# Interface edits in a nanobody directed at a cellobiose-specific IIA component

A leucine on one helix of the target, the PTS system cellobiose-specific IIA component from Erysipelotrichaceae, lies where CDR1 and CDR2 of a 116-residue nanobody (VHH) converge. All structures and changes in binding described here are computed, and none is measured.

Target sequence: MNEVDLTQKIEQRLLMIVAHAGDANAKVFDAIDEYESGDTERAYAILDEAQKELLIAHRSQYELMNEEAQGEEIVPSILMIHAMDICMNAANSIQYTKRLIALLETKK

Starting binder: EVQLVESGGGLVQPGRSLTLSCAASGFTISDYVAGWYRQAPGKQRELVAAILRDVTYYADSVKGRFTISRDNAKNSIYLQMNSLRPEDTALYYCAALDPRTGRLYWGQGTQVTVSS

Here is the predicted structure of the unmutated complex.
Amino acid sequence: MNEVDLTQKIEQRLLMIVAHAGDANAKVFDAIDEYESGDTERAYAILDEAQKELLIAHRSQYELMNEEAQGEEIVPSILMIHAMDICMNAANSIQYTKRLIALLETKK
Amino acid sequence: EVQLVESGGGLVQPGRSLTLSCAASGFTISDYVAGWYRQAPGKQRELVAAILRDVTYYADSVKGRFTISRDNAKNSIYLQMNSLRPEDTALYYCAALDPRTGRLYWGQGTQVTVSS
């Protein structure tokens, strides 16, 4: 496998991570919309699905970190930086939105 | 304004083929992670395929049967769906994701129904 093929396989993984993490974050906004419309049960269900989708991205992210820790020479890229940032943003969005909905429910 | 418009959905028999199209306006689709998601009845939305530059990704359930492509001159992406199965029945969404922010933009969806 030449260096170009290895780079493309890493980029395919990064593309998958970005796509799943981005969709997880989009689900957070969908859950907020459902909550605003009065369907709290649906809002929590969507947040659970967002978490499941984010786990797909996290698993691939952890595989990259393990490969680097085992001495694989992984060259940083703009897409790699964005993939990690998008994952962190999605994780925080899910957690904060769950806490916010719970807080709003106690103040009804 | 960012807009994505899907077309090409329909009712087809198992084993047949369909091509979905998605025209983008208000932004240059080649700068985004472009892709297709689908949502079957009673299920959550799932990633089907994505493309950025010349790199593509496919879900395992469609690998070898579906092909994503991009036409930069038409600012469009396509999904060629071959060997369709009943489990491919879903509302298919075109999507564009800004790789800088993770913001995802959606089309309205086009229905694909695979039934005898």

Numbering is sequential along each chain, with no antibody scheme applied. Binder V33, A50 and Y57 surround that leucine, target L15. In CDR3, binder P99 and R100 meet target H82, while framework R45 forms salt bridges with target D23 and D30. All edits are in the binder, and each candidate is compared with the parent, the best design up to that point.

## A50→W/G102→N

If A50→W/G102→N were made, predicted binding would probably be severely compromised. In the parent, A50 rests against target L15, and G102 grazes target G22 and I86. The candidate cannot be placed reliably on the target. Tryptophan may be too large for the alanine's space, but neither edit is tested alone.

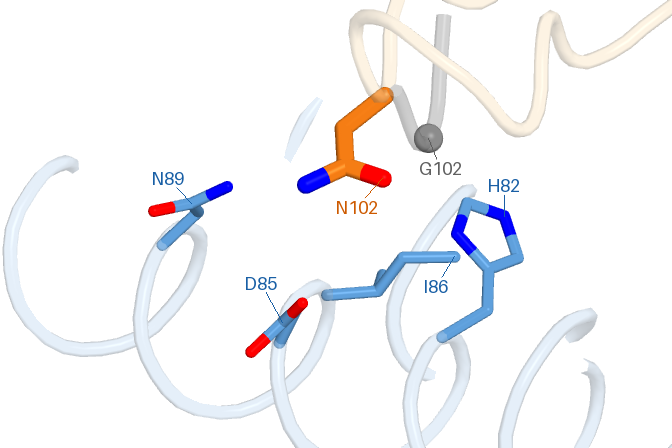
G102→N, with the old residue in gray, the new side chain in orange and target H82, D85, I86 and N89 in blue. These views use one predicted model apiece and draw its polar contacts as dashes; the description keeps to bonds found in a majority of the models.

## A50→Y/L97→Y

In silico, A50→Y/L97→Y should sharply lower affinity. Aromatic rings replace the methyl group against target L15 and the leucine against target V18 and G22, and no dependable complex emerges. Crowding against the helix is a plausible cause.

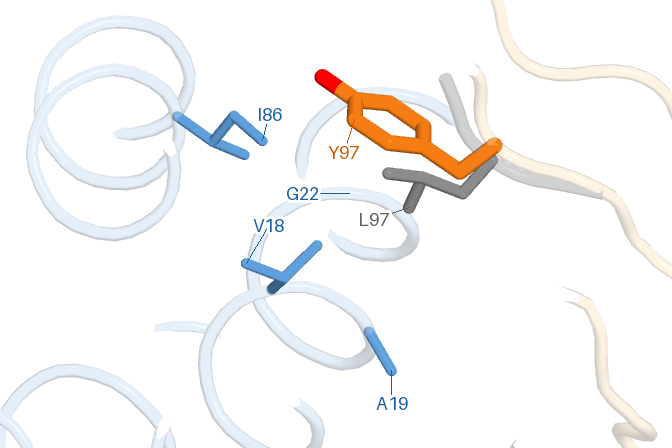
L97→Y, overlaid on the parent's pose, with target V18, A19, G22 and I86.

## L52→Y/L104→M

In the L52→Y/L104→M candidate, predicted recognition of the target is improved over the parent. Y52 keeps the leucine's contact with target L79, while M104 retains target D23 and adds G22. Nearby, binder V55 gains packing against target L15, and binder P99 against target H82. Flexible methionine may settle better over the shallow surface at a glycine, although the tyrosine could also contribute. Both edits are carried forward.

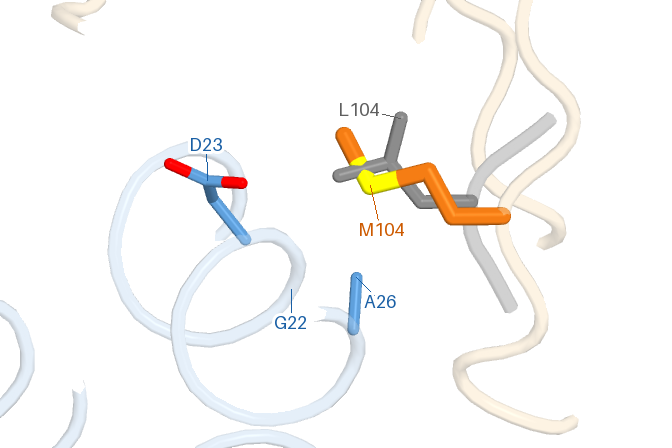
L104→M beside target G22, D23 and A26.

## Y57→W/L97→Y

Incorporating Y57→W/L97→Y is expected to reduce affinity greatly. The parent's Y57 covers target L15 and M16, and its L97 meets target V18 and G22. With both enlarged, the binder's position becomes uncertain, suggesting that at least one site lacks room.

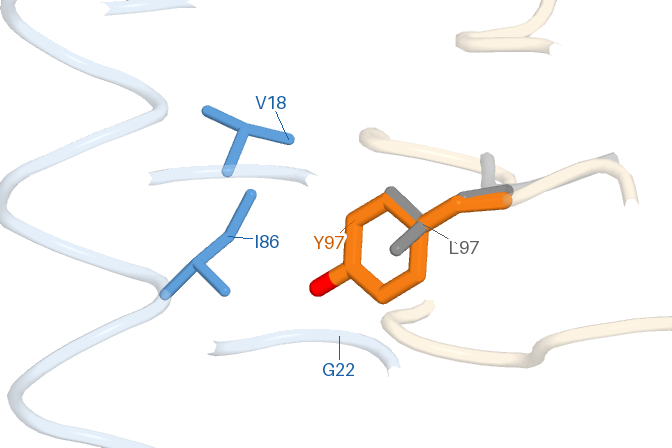
L97→Y with target V18, G22 and I86.

## V55→H/T56→H

V55→H/T56→H appears to impair modelled binding severely. V55 lies against target E11, Q12 and L15, whereas T56 only brushes target Q12 and L15. No reliable arrangement is found for the histidines. Replacing the compact, well-seated valine with a polar ring may be the more disruptive edit.

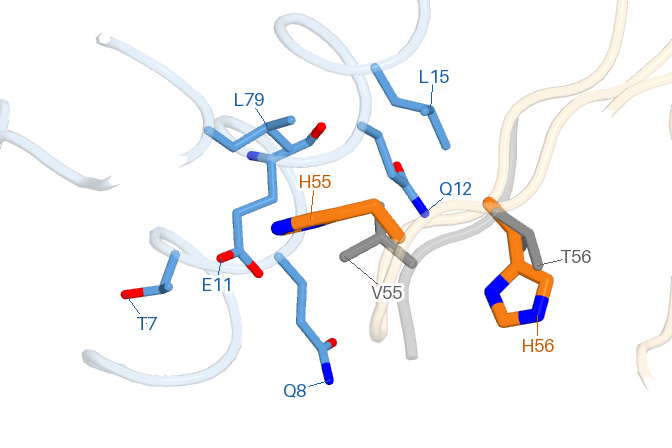
V55→H/T56→H, overlaid on the parent's pose, near target E11, Q12 and L15.

## A50→F/L97→M/R100→S/G102→I

If A50→F/L97→M/R100→S/G102→I were introduced, binding would be expected to suffer badly. A50 and L97 sit against the helix bearing target L15 and V18, while R100 and G102 make only glancing contacts in this parent. Disturbed packing on that helix is a reasonable guess, but there is no trustworthy complex to check it against.

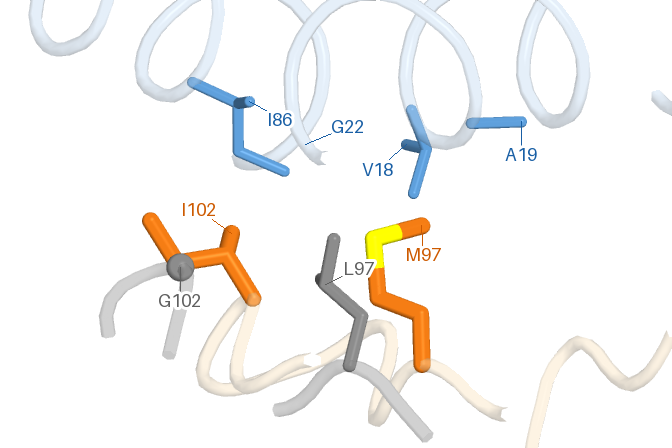
L97→M/G102→I with target V18, A19, G22 and I86.

## Y52→R/V55→A/Y57→F/R100→Q

By computation, Y52→R/V55→A/Y57→F/R100→Q should lower affinity steeply, and the binding mode is unresolved. The CDR2 edits put a charge beside target L79, shorten the side chain at target E11 and Q12, and remove a hydroxyl from the ring over target L15 and M16. Together they may undo the fit of this largely nonpolar patch.

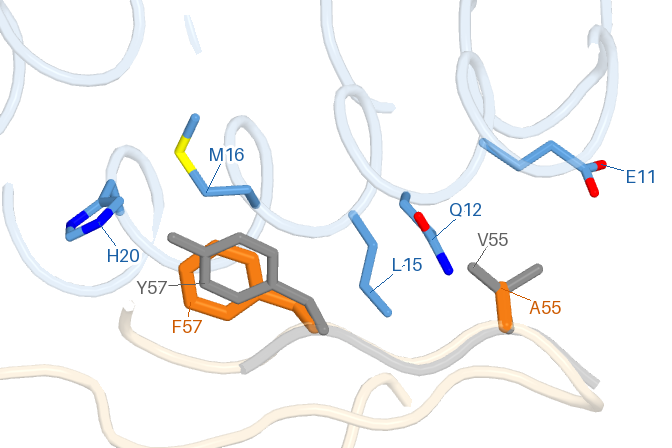
Y57→F/V55→A, overlaid on the parent's pose, with target E11, Q12, L15, M16 and H20.

## T56→I/R100→G

In the T56→I/R100→G candidate, predicted recognition is poorer than in the parent. I56 makes a backbone hydrogen bond to target Q12, which threonine only skims, and G100 stays as marginal to target H82 as arginine is. Binder V33 loses its packing against target V18, which may reflect a small unfavorable shift.

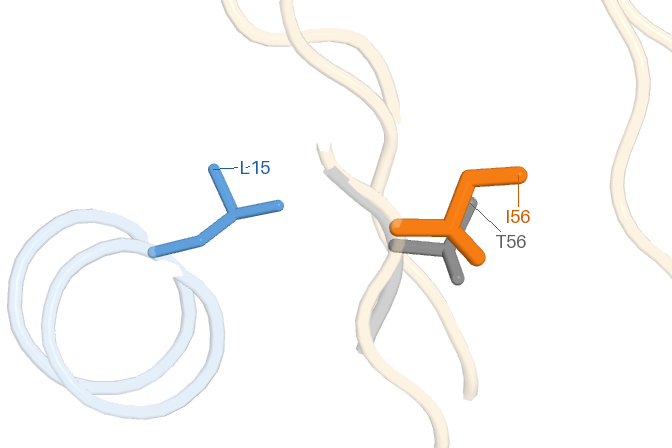
T56→I beside target L15.

## T56→I/R100→N

Incorporating T56→I/R100→N is predicted to reduce affinity. The backbone of I56 again bonds to target Q12, and N100 keeps only a faint contact with target H82. These contacts do not explain the decline.

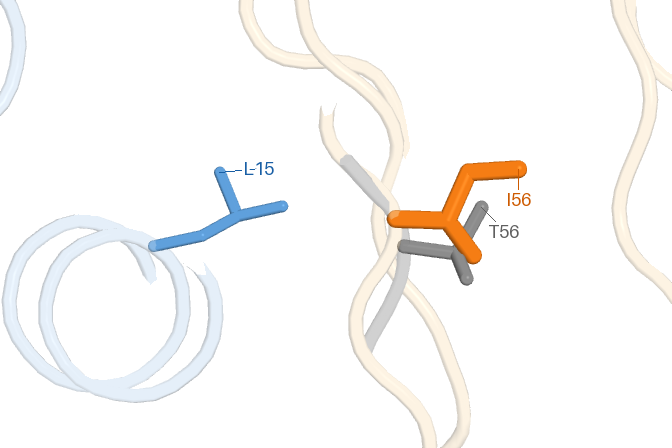
T56→I shown with target L15.

## Y52→L/V55→G/T56→G/G102→A

Y52→L/V55→G/T56→G/G102→A appears to weaken computed binding greatly, leaving no well-defined complex. Leucine at position 52 already meets target L79 in the starting binder, so the reversion seems an insufficient cause. The adjacent glycines remove the valine's packing on target E11, Q12 and L15 and may loosen CDR2. A102 could also contribute.

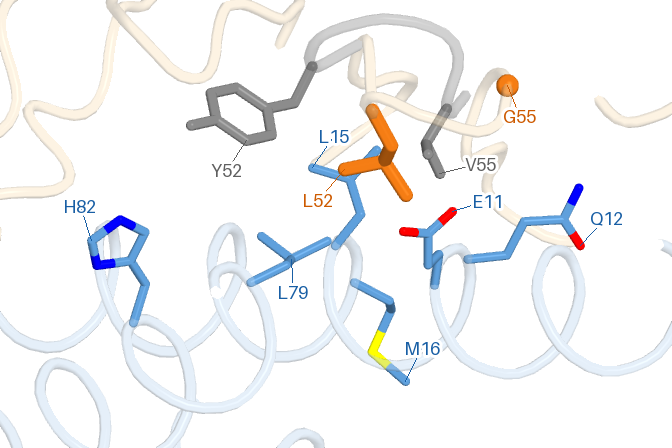
Y52→L/V55→G, overlaid on the parent's pose, near target E11, Q12, L15 and L79.

## P99→L/M104→Q

If P99→L/M104→Q were made, predicted binding would probably be about unchanged. L99 keeps the proline's packing and backbone hydrogen bond at target H82 and also reaches target I86. Q104, however, only grazes target G22 and D23, where methionine sits closely. A gain and a loss may cancel, and the parent is retained.

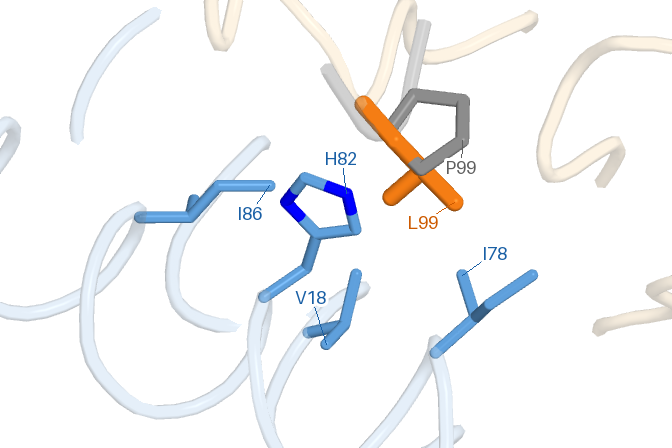
P99→L with target V18, I78, H82 and I86.

## V33→W/V55→S/Y57→M/L97→I

In silico, V33→W/V55→S/Y57→M/L97→I should lower affinity drastically. All the replaced side chains rest on the target stretch from E11 to G22, with V33 against target L15 and V18. The candidate has no reliable placement. Tryptophan's bulk is one possible cause among several.

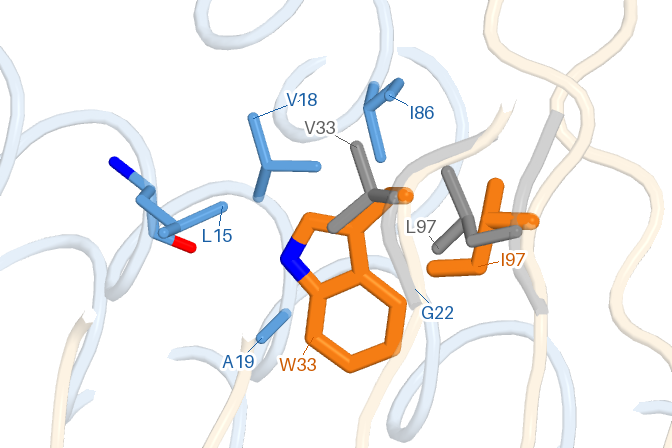
L97→I/V33→W, overlaid on the parent's pose, with target L15, V18, A19, G22 and I86.

## Y52→R/L97→H/P99→T/R100→K

In the Y52→R/L97→H/P99→T/R100→K candidate, modelled recognition is poorer than in the parent. R52 keeps target L79 and adds L15, while H97 keeps target V18 and exchanges G22 for I86. T99 still meets target H82 but loses the backbone hydrogen bond, and K100 has no stable contact. Binder V55 leaves target L15 as binder T56 regains a backbone bond to target Q12. Placing polar groups against aliphatic residues may cost more than the new contacts return.

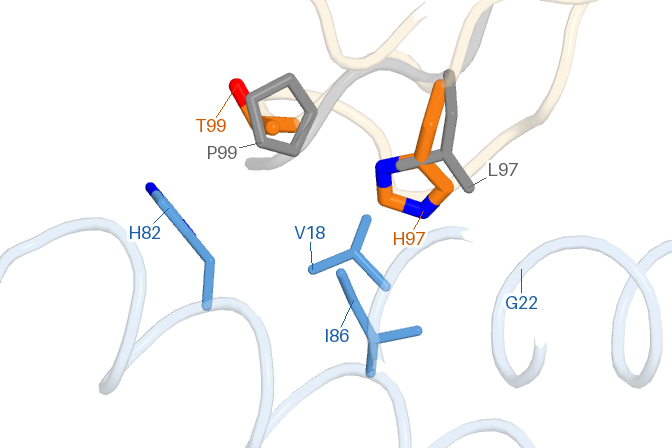
L97→H/P99→T with target V18, G22, H82 and I86.

## R100→N/G102→A

Incorporating R100→N/G102→A is expected to reduce affinity sharply, and no convincing complex forms in the model. In the parent, R100 merely brushes target H82, and G102 target N25 and I86. Such light contacts do not account for the effect, though an altered CDR3 conformation might.

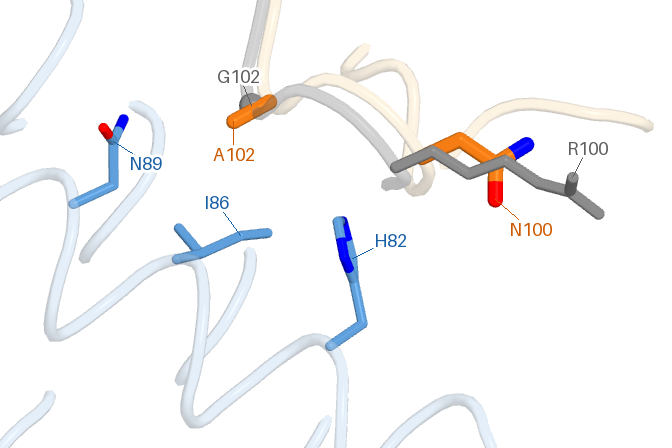
G102→A/R100→N near target H82, I86 and N89.

## A50→S/T56→S/L97→Y/M104→E

A50→S/T56→S/L97→Y/M104→E appears to impair predicted binding severely, and the candidate's orientation is uncertain. Glutamate would bring a negative charge to where M104 meets target D23, inviting repulsion. Tyrosine again replaces the leucine at target V18, and S50 adds polarity beside target L15. Any of these could be responsible.

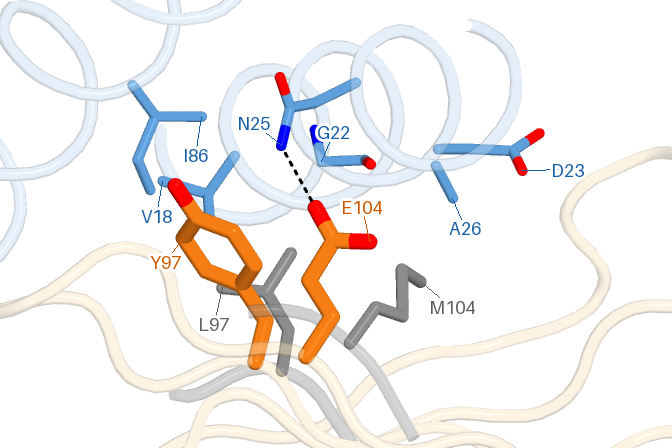
L97→Y/M104→E with target V18, G22, D23, A26 and I86.

## A34→M/G102→Q

If A34→M/G102→Q were made, binding would be expected to improve. Where glycine scarcely reaches the target, Q102 hydrogen-bonds to target D85 and N89 and lies against I86 and N89. Glutamine's length and its amide, both donor and acceptor, seem to suit this polar patch. The contacts of binder V33 with target L15 and of binder L97 with target G22 are lost. Position 34 has no stable target contact before or after, but an indirect contribution is possible. Both edits are carried forward.

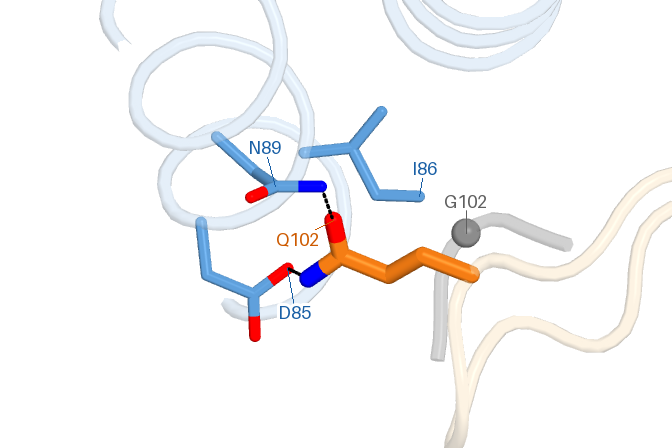
G102→Q with target D85, I86 and N89.

## V55→I/T56→I/P99→L/Q102→Y

In silico, V55→I/T56→I/P99→L/Q102→Y should raise affinity. Y102 trades glutamine's hydrogen bonds for one to target H82 and spreads across target H82, D85, I86 and N89. I55 keeps target E11 and L15 but gives up Q12, I56 stays peripheral, and L99 meets target H82 without the backbone bond. Binder V33 shifts from target V18 to L15, and binder L97 gains target I86. Broader nonpolar packing may underlie the gain, though no single edit can be credited. All four are carried forward.

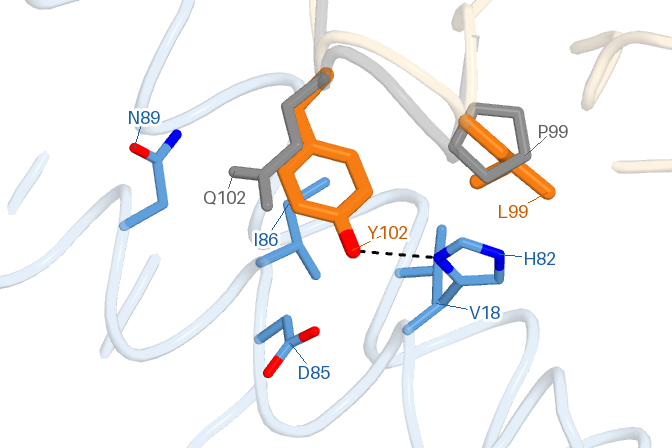
Q102→Y/P99→L with target V18, H82, D85, I86 and N89.

## V33→W/I56→M/Y57→K/Y102→L

In the V33→W/I56→M/Y57→K/Y102→L candidate, predicted recognition is far poorer than in the parent, with no dependable bound structure. Tryptophan may crowd target L15, and lysine substitutes a charge for the ring over target L15 and M16. Leucine also lacks a polar side-chain group to offer target H82.

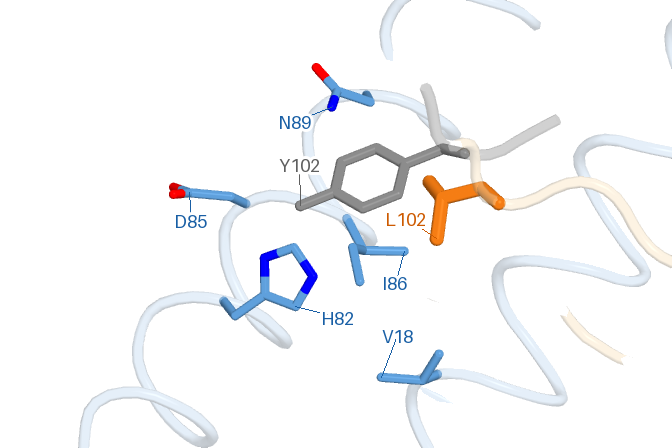
Y102→L with target V18, H82, D85, I86 and N89.

## R100→G/Y102→Q

Incorporating R100→G/Y102→Q is predicted to leave affinity about the same. Neither arginine nor glycine at position 100 holds a target contact. Q102 keeps target I86 and N89 and hydrogen-bonds to the latter, but gives up the tyrosine's contacts with target H82 and D85. Binder L99 gains a backbone bond to target H82, which may compensate. The parent is retained.

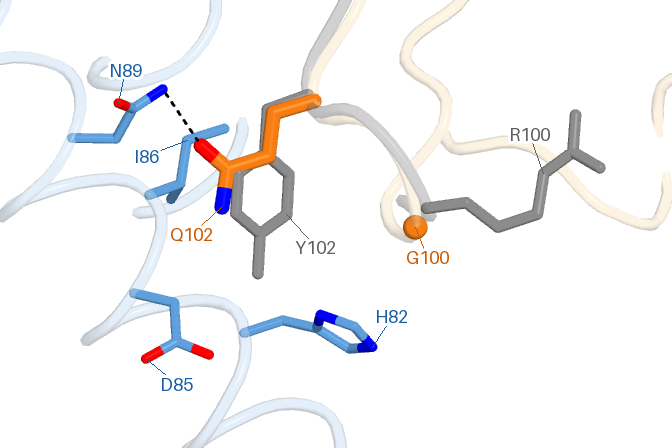
Y102→Q/R100→G with target H82, D85, I86 and N89.

## The resulting design

The best design carries A34→M/L52→Y/V55→I/T56→I/P99→L/G102→Y/L104→M. It is predicted to bind far better than the starting binder, and its interface is modelled with confidence.

Final binder: EVQLVESGGGLVQPGRSLTLSCAASGFTISDYVMGWYRQAPGKQRELVAAIYRDIIYYADSVKGRFTISRDNAKNSIYLQMNSLRPEDTALYYCAALDLRTYRMYWGQGTQVTVSS

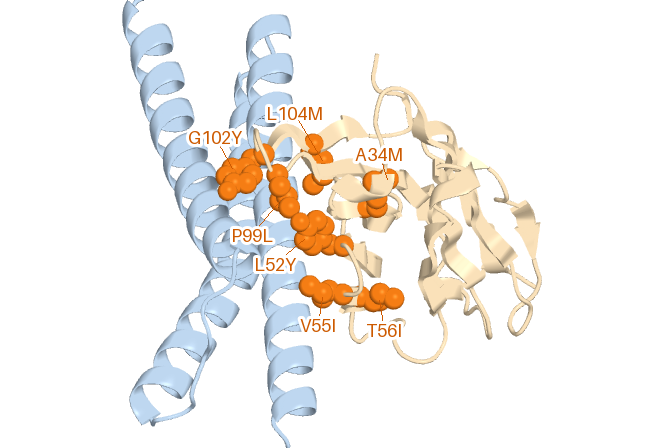
The whole final complex, with the target pale blue, the binder pale orange and side chains that differ from the start as orange spheres.

## What the target asks of a binder

The predictions favor a close, mostly nonpolar enclosure of target L15: small V33 and A50, branched valine or isoleucine at binder position 55, and aromatic Y52 and Y57, which also cover target L79 and M16, respectively. In CDR3 they favor L97 against target V18 and I86, proline or leucine at position 99 against target H82, and flexible M104 over target G22, D23 and A26. Binder position 102 does best with a long side chain able to pack and hydrogen-bond, tyrosine or glutamine, near target I86 and N89.

Framework Y37, Q44, R45, L47 and W106 supply the rest of the interface, including the salt bridges from R45 to target D23 and D30, and alternatives there are untested. Binder positions 56 and 100 end with little or no contact, yet editing them together can lower predicted affinity.

Because edits always come in groups, the cautions are inferences. Every candidate that alters V33, A50, Y57 or L97 fares worse, including those with conservative replacements. The predictions chiefly disfavor aromatic bulk at binder positions 33, 50 and 97, smaller or polar residues at 55, positive charge at 52 or 57, and an acid at 104 facing target D23.